# Stepwise mutation of an antibody Fv against a DUF427 protein

A loop tyrosine, flanked by a glycine and a glutamate, was the most distinctive residue of the site examined on the DUF427 domain-containing protein from Rhodospirillales. The binder was an antibody Fv. All structures and binding outcomes reported here were computed, and none was measured.

Target: MGNTNSNSGPGYAKHPDHKVIVERHPGRHRIVINGEVVADSSDTLLMNESGYERVHYFPCKDVRMDMMPSNTHHTFCPFKGEASYWDFDASGGLVENAAWGYLEPFDEVSELKGFVAFDTEKIDEIIFG

Starting design: VH: EVQLVESGGGLVQPDGSLRLSCAVSGYSVSKSRSMNWIRQTPGKGLEWVASVYIDGIIEYNPSVKGRITISRDGSKNTFYLQMNSLRAEDTAVYYCAKHGNPPSNELFEVWGQGTLVTVSS VL: DIQLTQSPSSLSASVGDRVTITCRASKSDEEGPNYLLNWYQQKPGRAPKLLIYAADFLASGVPSRFSGSGSGTHFTLTISSLQPEDFATYYCQQRNSATATFGQGTKVEIK

The predicted pose of the binder on its target:
């Protein structure tokens, strides 16, 4: 009888009833940075975690990742995992750490894999449909 | 660095109206941005008043719903709190406050210095 | 509505003392995710400053002498070695599905 490999967040040991609610967010939504539409998706997610602001996640397939070089900045969340960061690099100049995502999210938020969120203070606009 | 500066407080009579301003520097409010208003009365401490989210949805404390409205003006980089039908219990210092940096976006990391509203009898 | 009750309402302590403040939530009348709470420091004439978020995470730039703990309805803020600049009022704050609620505050005075 073996333990399966699991990727459970260590924060849940301390806060076992903590919940991160991730749901599909209906509508077509777009992200604009320096006049460029960098994300355009009808397959976005809305993450709601008490004590925190709501976060809108975009699937990478609908994001101009070709304009978003990864960088070496990382942060850690005991409920979600290690966040990787991307800059936005276009004619309007470099926007450092414009987006983040969890390449290997903890099991409790596995639906975030393949999604990125944007720093709303560094974008021009989110257009909600 | 983001800074918030409240203004527009003052002395007002019961049943009167007043519009508070939250001037923002360090980012543009003309786009999808959130903001929160919190007030503090002497002896009662801090009380959340209202929030506007980045998708435009507004939530109000039930104690003020129907009398208070949040709006914004991107050309002035300012959020507003319109207060109507003012009562003595609305006397307080009013703060605007916003969430912190991603990815945590912790509530209420950035605060203004407040503006005093006094509702006299 | 959830009420948050802090204990004590005020205290006096000497520099170097260990100080503990508690925050207890009333029974929730609302359904939703379990709530963790934040702690704020407010010095006279100043706006509140976030110290701790989600029960036990330090906000940016907050000294390590501050720590938080707790879950459910019982939470604590600890200052491990009180410094002169820690004279302030401390507030806990919790958000449910529709509202944010603050505790009544705890005033810490330095002898």
């Amino acid at each position: 009888m073996g333990n399966t490999n699991s990727n459970s967040g260590p924060g849940y040991a301390k806060h076992p009833d903590h919940k991160v609610i991730v749901e599909r967010h209906p509508g077509r939504h777009r992200i604009v940075i320096n006049g460029e539409v960098v994300a355009d998706s009808s397959d976005t997610l809305l993450m709601n975690e008490s004590g925190y602001e709501r976060v809108h996640y975009f699937p990478c397939k609908d994001v101009r990742m070709d304009m978003m070089p990864s960088n070496t900045h990382h942060t850690f969340c005991p409920f979600k995992g290690e966040a990787s960061y991307w800059d936005f690099d276009a004619s309007g100049g470099l926007v450092e750490n414009a987006a983040w995502g969890y390449l290997e999210p903890f099991d409790e938020v596995s639906e975030l894999k393949g999604f990125v969120a944007f720093d709303t203070e560094k974008i021009d606009e989110i257009i909600f449909g | 660095e983001v800074q918030l500066v409240e203004s527009g407080g003052g002395l007002v009579q019961p049943d009167g109206s007043l519009r508070l301003s939250c001037a923002v520097s360090g980012y543009s409010v003309s786009k999808s941005r959130s903001m929160n208003w919190i007030r503090q009365t002497p002896g009662k401490g801090l009380e959340w008043v209202a929030s506007v989210y980045i998708d435009g949805i507004i939530e109000y404390n039930p104690s003020v719903k129907g009398r208070i409205t949040i709006s914004r003006d991107g050309s002035k980089n300012t959020f507003y709190l319109q207060m109507n039908s003012l009562r003595a219990e609305d006397t307080a210092v009013y703060y605007c406050a916003k969430h912190g940096n991603p990815p945590s976006n912790e509530l209420f990391e950035v605060w203004g210095q407040g503006t005093l509203v006094t509702v006299s009898s | 509505d959830i009420q948050l009750t802090q204990s004590p309402s005020s205290l006096s302590a000497s520099v170097g003392d260990r100080v503990t403040i508690t925050c207890r939530a009333s029974k929730s009348d609302e359904e939703g995710p379990n709530y963790l709470l934040n702690w704020y420091q407010q010095k006279p004439g100043r706006a509140p400053k976030l110290l701790i978020y989600a029960a036990d995470f330090l906000a940016s730039g907050v000294p390590s002498r501050f720590s938080g703990s707790g879950s459910g309805t019982h939470f604590t803020l600890t200052i491990s070695s009180l410094q002169p600049e820690d004279f302030a009022t401390y507030y806990c704050q919790q958000r449910n599905s529709a509202t944010a609620t603050f505790g009544q505050g705890t005033k810490v005075e330095i002898k």

Numbering runs sequentially along VH, VL and the target. Each step applied a pair of mutations to the working design, the best so far, and was compared with it.

## 1. VH I54->V/L107->I

VH I54 in CDR-H2 rested against target H56 and F128, and VH L107 in CDR-H3 against target G51. With these mutations, affinity was predicted to decrease. The variant could not be placed reliably on the target. Shortening one side chain and moving the other's branch point may have loosened the fit. The working design was retained.

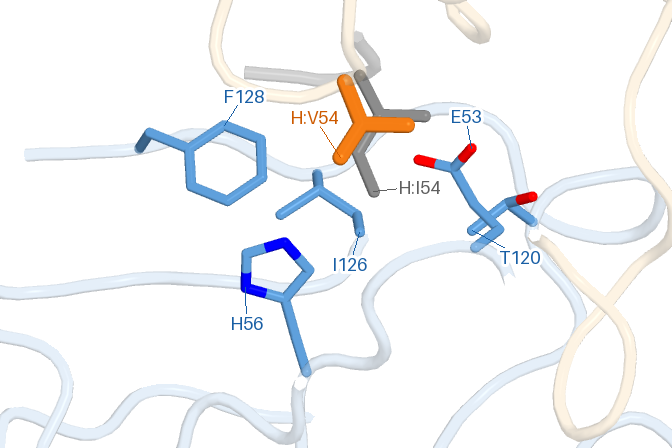
VH I54->V is overlaid on the earlier pose near target H56 and F128, with the old side chain gray, the new one orange and target residues blue. The close-ups each come from a single predicted structure, whose polar contacts are dashed; only those that persist from model to model count as bonds in the text.

## 2. VH S32->D/P103->V

VH S32 contacted target I126 and hydrogen-bonded to its backbone, while VH P103 lay against target Y85 and W100. The modelled outcome for binding was a decline. No dependable pose emerged, and the pair was dropped. Proline stiffens a loop and sits well on aromatic rings, so its loss was one possible cause; a new charge beside I126 was another.

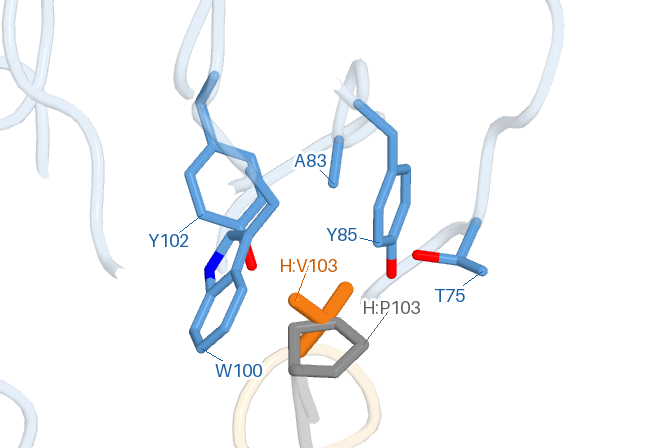
VH P103->V is shown with target Y85, W100 and Y102.

## 3. VH D55->W/K98->I

VH D55 touched target F128, and VH K98 formed a salt bridge with target E121. The model suggested that the mutations hindered recognition. The variant's placement was uncertain, and it was set aside. Isoleucine cannot pair with a glutamate, and tryptophan may have been too bulky.

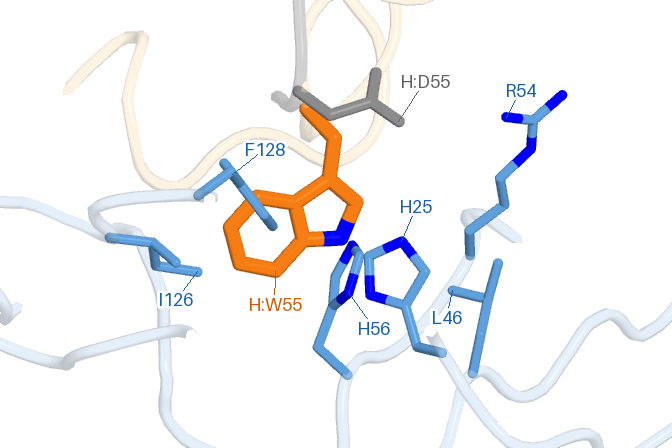
VH D55->W is overlaid on the earlier pose near target R54, H56 and F128.

## 4. VL N34->R/D56->W

VL N34 only grazed target D17 and S50. VL D56 made a salt bridge with target K14 and a hydrogen bond to target H15. In this variant, predicted recognition was poorer. It lacked a trustworthy pose and was discarded. Losing the carboxylate that complemented K14 and H15 was a plausible cause, although the arginine may have contributed.

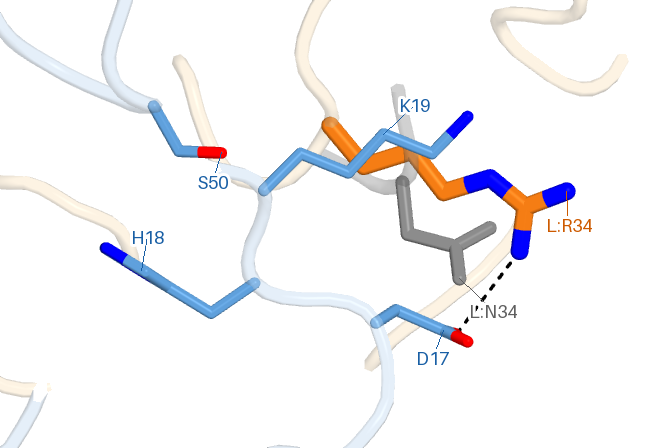
VL N34->R is shown with target D17, H18, K19 and S50.

## 5. VH S32->Y/L107->W

These mutations replaced the serine bonded to the target I126 backbone and the leucine lying on target G51. The variant's computed binding underperformed the working design. Its position on the target remained unresolved, and it was not kept. Both sites lay close to the target's main chain, where large rings may not have fitted.

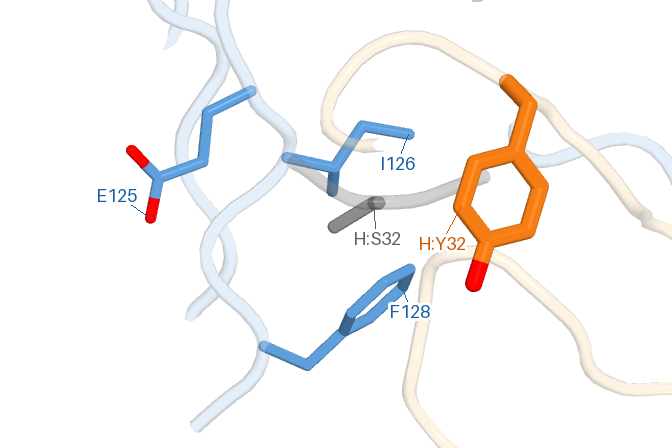
VH S32->Y is overlaid on the earlier pose beside target E125, I126 and F128.

## 6. VH D55->Y/H99->Y

VH D55 bordered target F128, and VH H99 leaned on target E53. Evaluation of the double mutant predicted poorer binding. No convincing complex was obtained, and the working design stood. As in step 3, an aromatic residue at VH 55 brought no evident benefit from the nearby phenylalanine, though its partner mutation could have masked one.

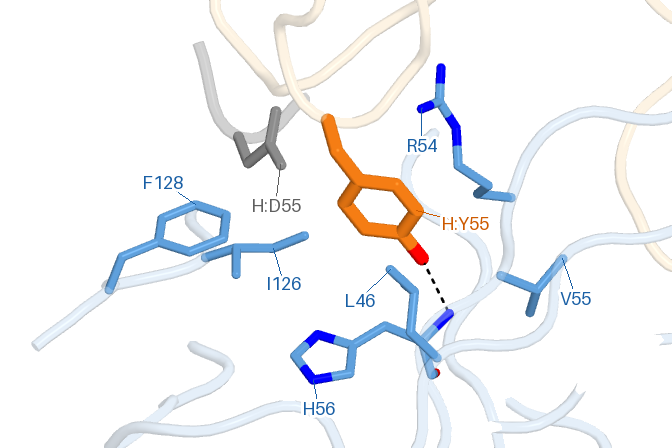
VH D55->Y is shown with target R54, H56 and F128.

## 7. VH E59->D/S104->R

VH E59 had no persistent target contact, whereas VH S104 sat against target Y52. After these mutations, affinity was expected to fall. The model settled on no reliable arrangement, and the pair was rejected. Arginine can stack on tyrosine, but may have needed more room than the serine left.

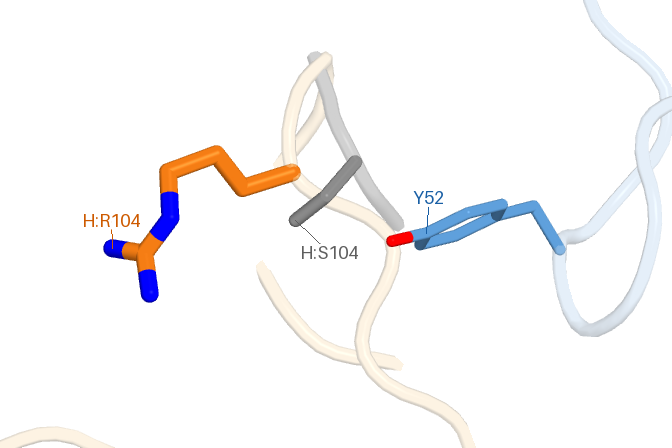
VH S104->R is shown beside target Y52.

## 8. VH S34->N/I54->F

VH S34 brushed target E53, and VH I54 contacted target H56 and F128. The predicted result was a decline in binding. The docking geometry was doubtful, and neither mutation was kept. Both residues grew, so crowding was a possible explanation.

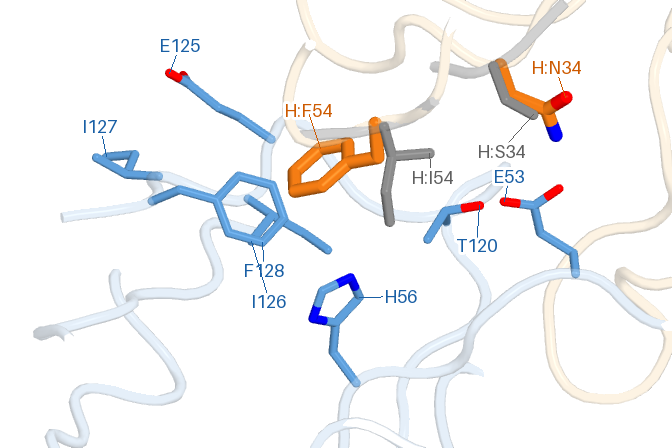
VH S34->N/I54->F is overlaid on the earlier pose near target E53, H56 and F128.

## 9. VH I54->F/N101->R

The same replacement of VH I54, beside target H56 and F128, was paired with one at VH N101, which lightly touched target E121. The model suggested that this combination impaired recognition. It gave no credible pose and was dropped. Arginine might have paired with E121, but no net gain appeared. The phenylalanine shared with step 8 was a suspect, though never tested alone.

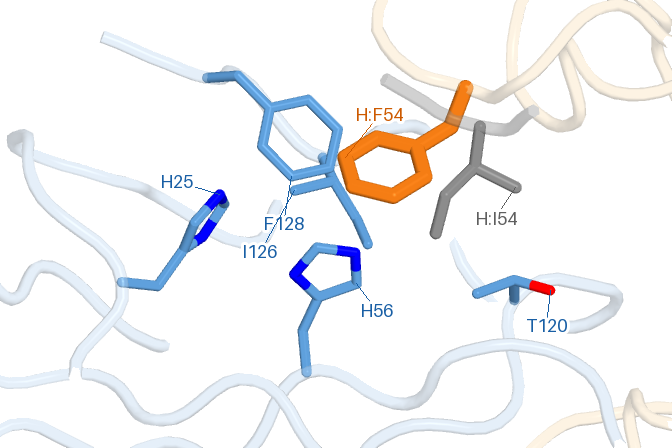
VH I54->F is overlaid on the earlier pose near target H56, T120 and F128.

## 10. VH Y53->H/N105->A

VH Y53 lay along target E53 and R54, and VH N105 made a backbone-to-backbone hydrogen bond with target E53. Modelled recognition was poorer in this variant. It could not be positioned with confidence and was not adopted. Histidine offers less contact surface than tyrosine; alanine can keep a backbone bond, but may have altered the loop's shape.

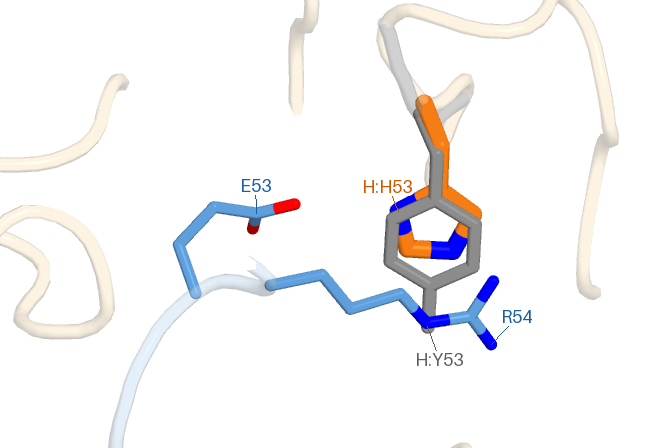
VH Y53->H is overlaid on the earlier pose beside target E53 and R54.

## 11. VH G100->K and VL Y35->N

Neither VH G100 in CDR-H3 nor VL Y35 in CDR-L1 made a lasting target contact. The variant's predicted binding outperformed the working design by a large margin, and both mutations were carried forward.

VH K100 still had no stable contact, while VL N35 just reached target S50 and G51. Elsewhere, VL R95 came to rest on target G51, VH K31 stopped packing against target D124 and E125, and VH I54 left target H56. These contacts did not readily explain the gain. Replacing a flexible glycine or removing a bulky ring may have helped the loops settle, but the two effects could not be separated.

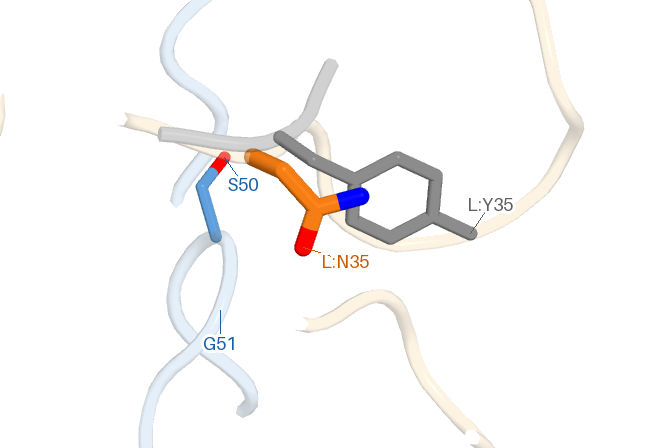
VL Y35->N is shown with target S50 and G51.

## 12. VH D55->E/N105->G

In the new working design, VH D55 formed a salt bridge with target R54 and touched target F128, while VH N105 rested on target Y52. Assessment of this pair predicted much poorer binding, and it was rejected.

VH E55 kept the F128 contact and both touched and hydrogen-bonded to target H56, but the salt bridge was gone. VH G105 only skimmed target G51 and Y52. The longer acid may have been mispositioned for R54, while glycine removed support for Y52 and probably loosened the loop.

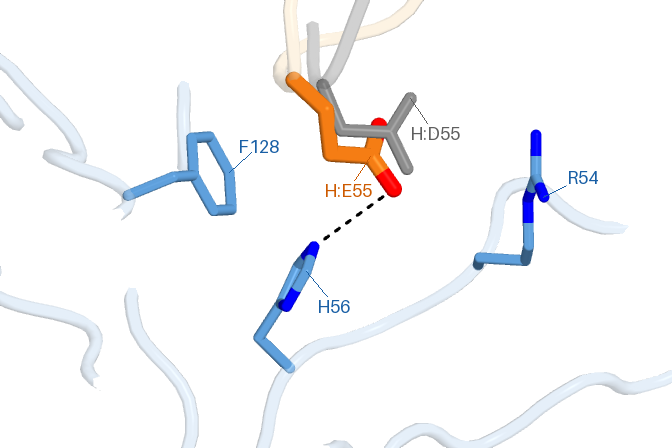
VH D55->E is shown with target R54, H56 and F128.

## 13. VL A54->G/R95->K

VL A54 in CDR-L2 made glancing contact with target H15 and Y52, and VL R95 in CDR-L3 lay against target G51. With these mutations, affinity was predicted to increase, and the variant became the working design.

VL G54 remained marginally in touch with the same residues, and VL K95 now only grazed G51. No added contact accounted for the gain. Slimmer residues may have eased crowding around the target's G51–Y52 loop.

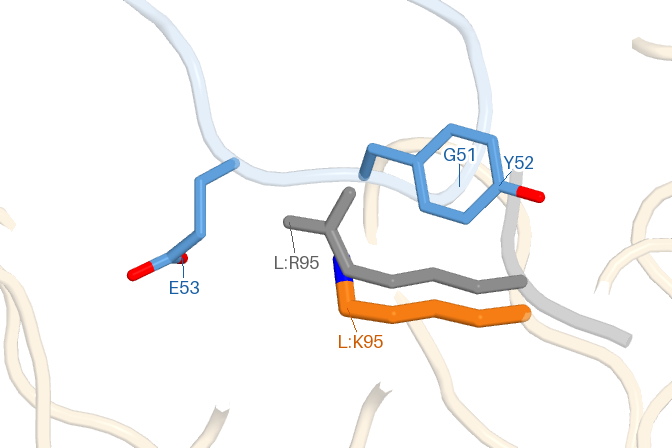
VL R95->K is shown with target G51, Y52 and E53.

## 14. VH I54->L and VL L36->K

VH I54 now contacted target T120, and VL L36 covered target S50, G51 and Y52. The computed outcome for binding was a decline, so the working design was unchanged.

VH L54 kept T120 and added packing and a backbone hydrogen bond with target E53, whereas VL K36 had no sustained contact. The loss of leucine's nonpolar cover over the Y52 loop may have outweighed those additions, although every variant altering VH I54 had been predicted to bind worse.

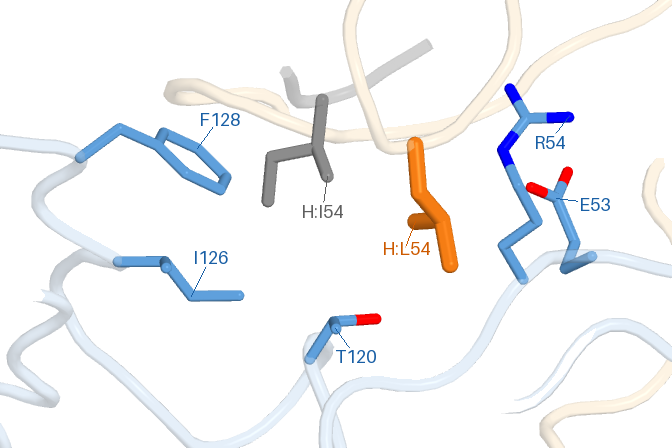
VH I54->L is shown with target E53, R54 and T120.

## 15. VH K98->V/P102->I

VH K98 was salt-bridged to target E121, and VH P102 nestled against target V55 and W100. The model suggested that the mutations severely hindered recognition, and they were discarded.

Neither new residue held a target contact, and the binder shifted. VH K31, Y53 and D55 gained contacts with target T120, R54 and H56, respectively, but VH L107 and VL L36 left target Y52, and VL F57 left target P78. Generic hydrophobic side chains apparently could not replace the charge pair and the proline's shape together.

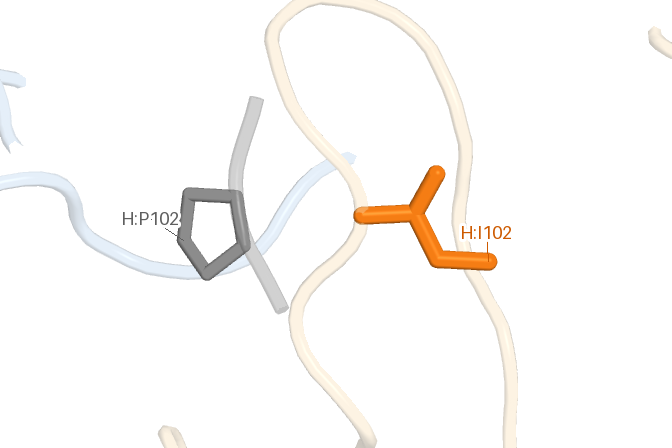
VH P102->I is shown with the old binder overlaid on the new pose and no target residue close enough to be drawn.

## 16. VH P102->S/N105->Y

VH P102 sat against target V55 and W100, and VH N105 against target Y52. In this variant, predicted recognition was far poorer, and the working design was retained.

Both new residues made only faint contact with Y52, and the binder moved. VH Y53 gained target R54 and VH D55 gained target H56, but VH L107 lost Y52 and VL D56 lost its bonds to target K14 and H15. Similar shifts in both P102 variants suggested that this proline helped position CDR-H3, although N105->Y may also have contributed.

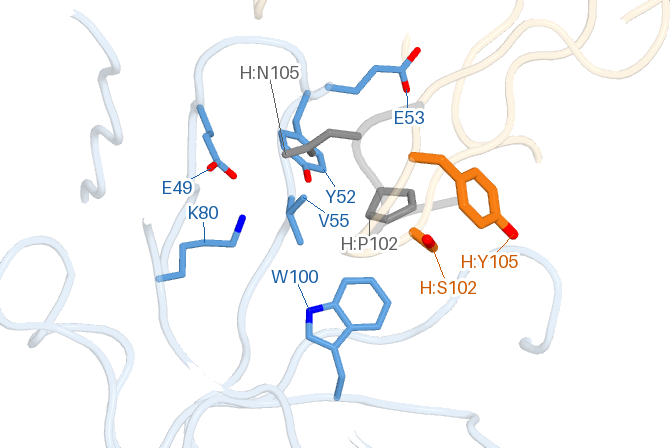
VH P102->S/N105->Y is shown with target Y52, V55 and W100.

## Final design and requirements of the site

The best design came from step 13 and carried VH G100->K and VL Y35->N/A54->G/R95->K. It was predicted to bind far better than the starting design, with a confidently modelled interface.

Final design: VH: EVQLVESGGGLVQPDGSLRLSCAVSGYSVSKSRSMNWIRQTPGKGLEWVASVYIDGIIEYNPSVKGRITISRDGSKNTFYLQMNSLRAEDTAVYYCAKHKNPPSNELFEVWGQGTLVTVSS VL: DIQLTQSPSSLSASVGDRVTITCRASKSDEEGPNNLLNWYQQKPGRAPKLLIYGADFLASGVPSRFSGSGSGTHFTLTISSLQPEDFATYYCQQKNSATATFGQGTKVEIK

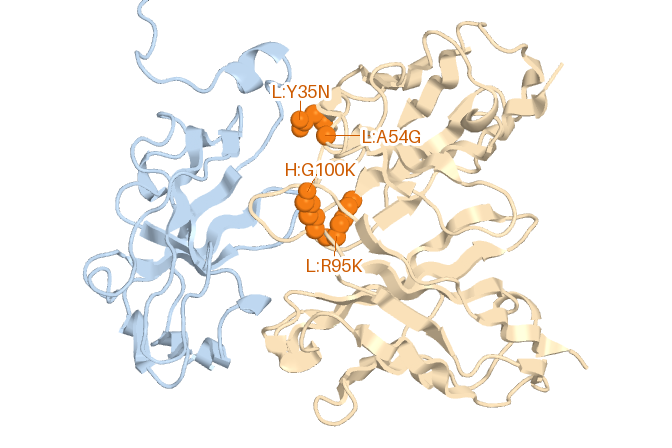
The whole final complex is shown with the target pale blue, the binder pale orange and side chains that differ from the start as orange spheres.

Because mutations were always paired, preferences at single positions remained inferences. The predictions favored enclosing target Y52 with medium-sized side chains, namely VH N105, VH L107 and VL L36. They favored prolines at VH 102 and 103 against target V55, Y85 and W100. Nonpolar packing also came from VH I54 on target T120 and VL F57 on target P78 and F79.

The favored polar contacts were complementary: VH K98 and N101 with target E121, VH S34 with target E53, and VL D56 with target K14 and H15. A short acid was preferred at VH 55, beside target F128. The compact amide of VL N35 ended up against target H15 and H18, hydrogen-bonding to the latter.

The predictions argued against removing the prolines or salt bridges, placing lysine at VL 36, and introducing large aromatics at existing contacts. They favored keeping those contacts while adjusting neighboring loop residues that had little hold on the target or only bordered the Y52 loop.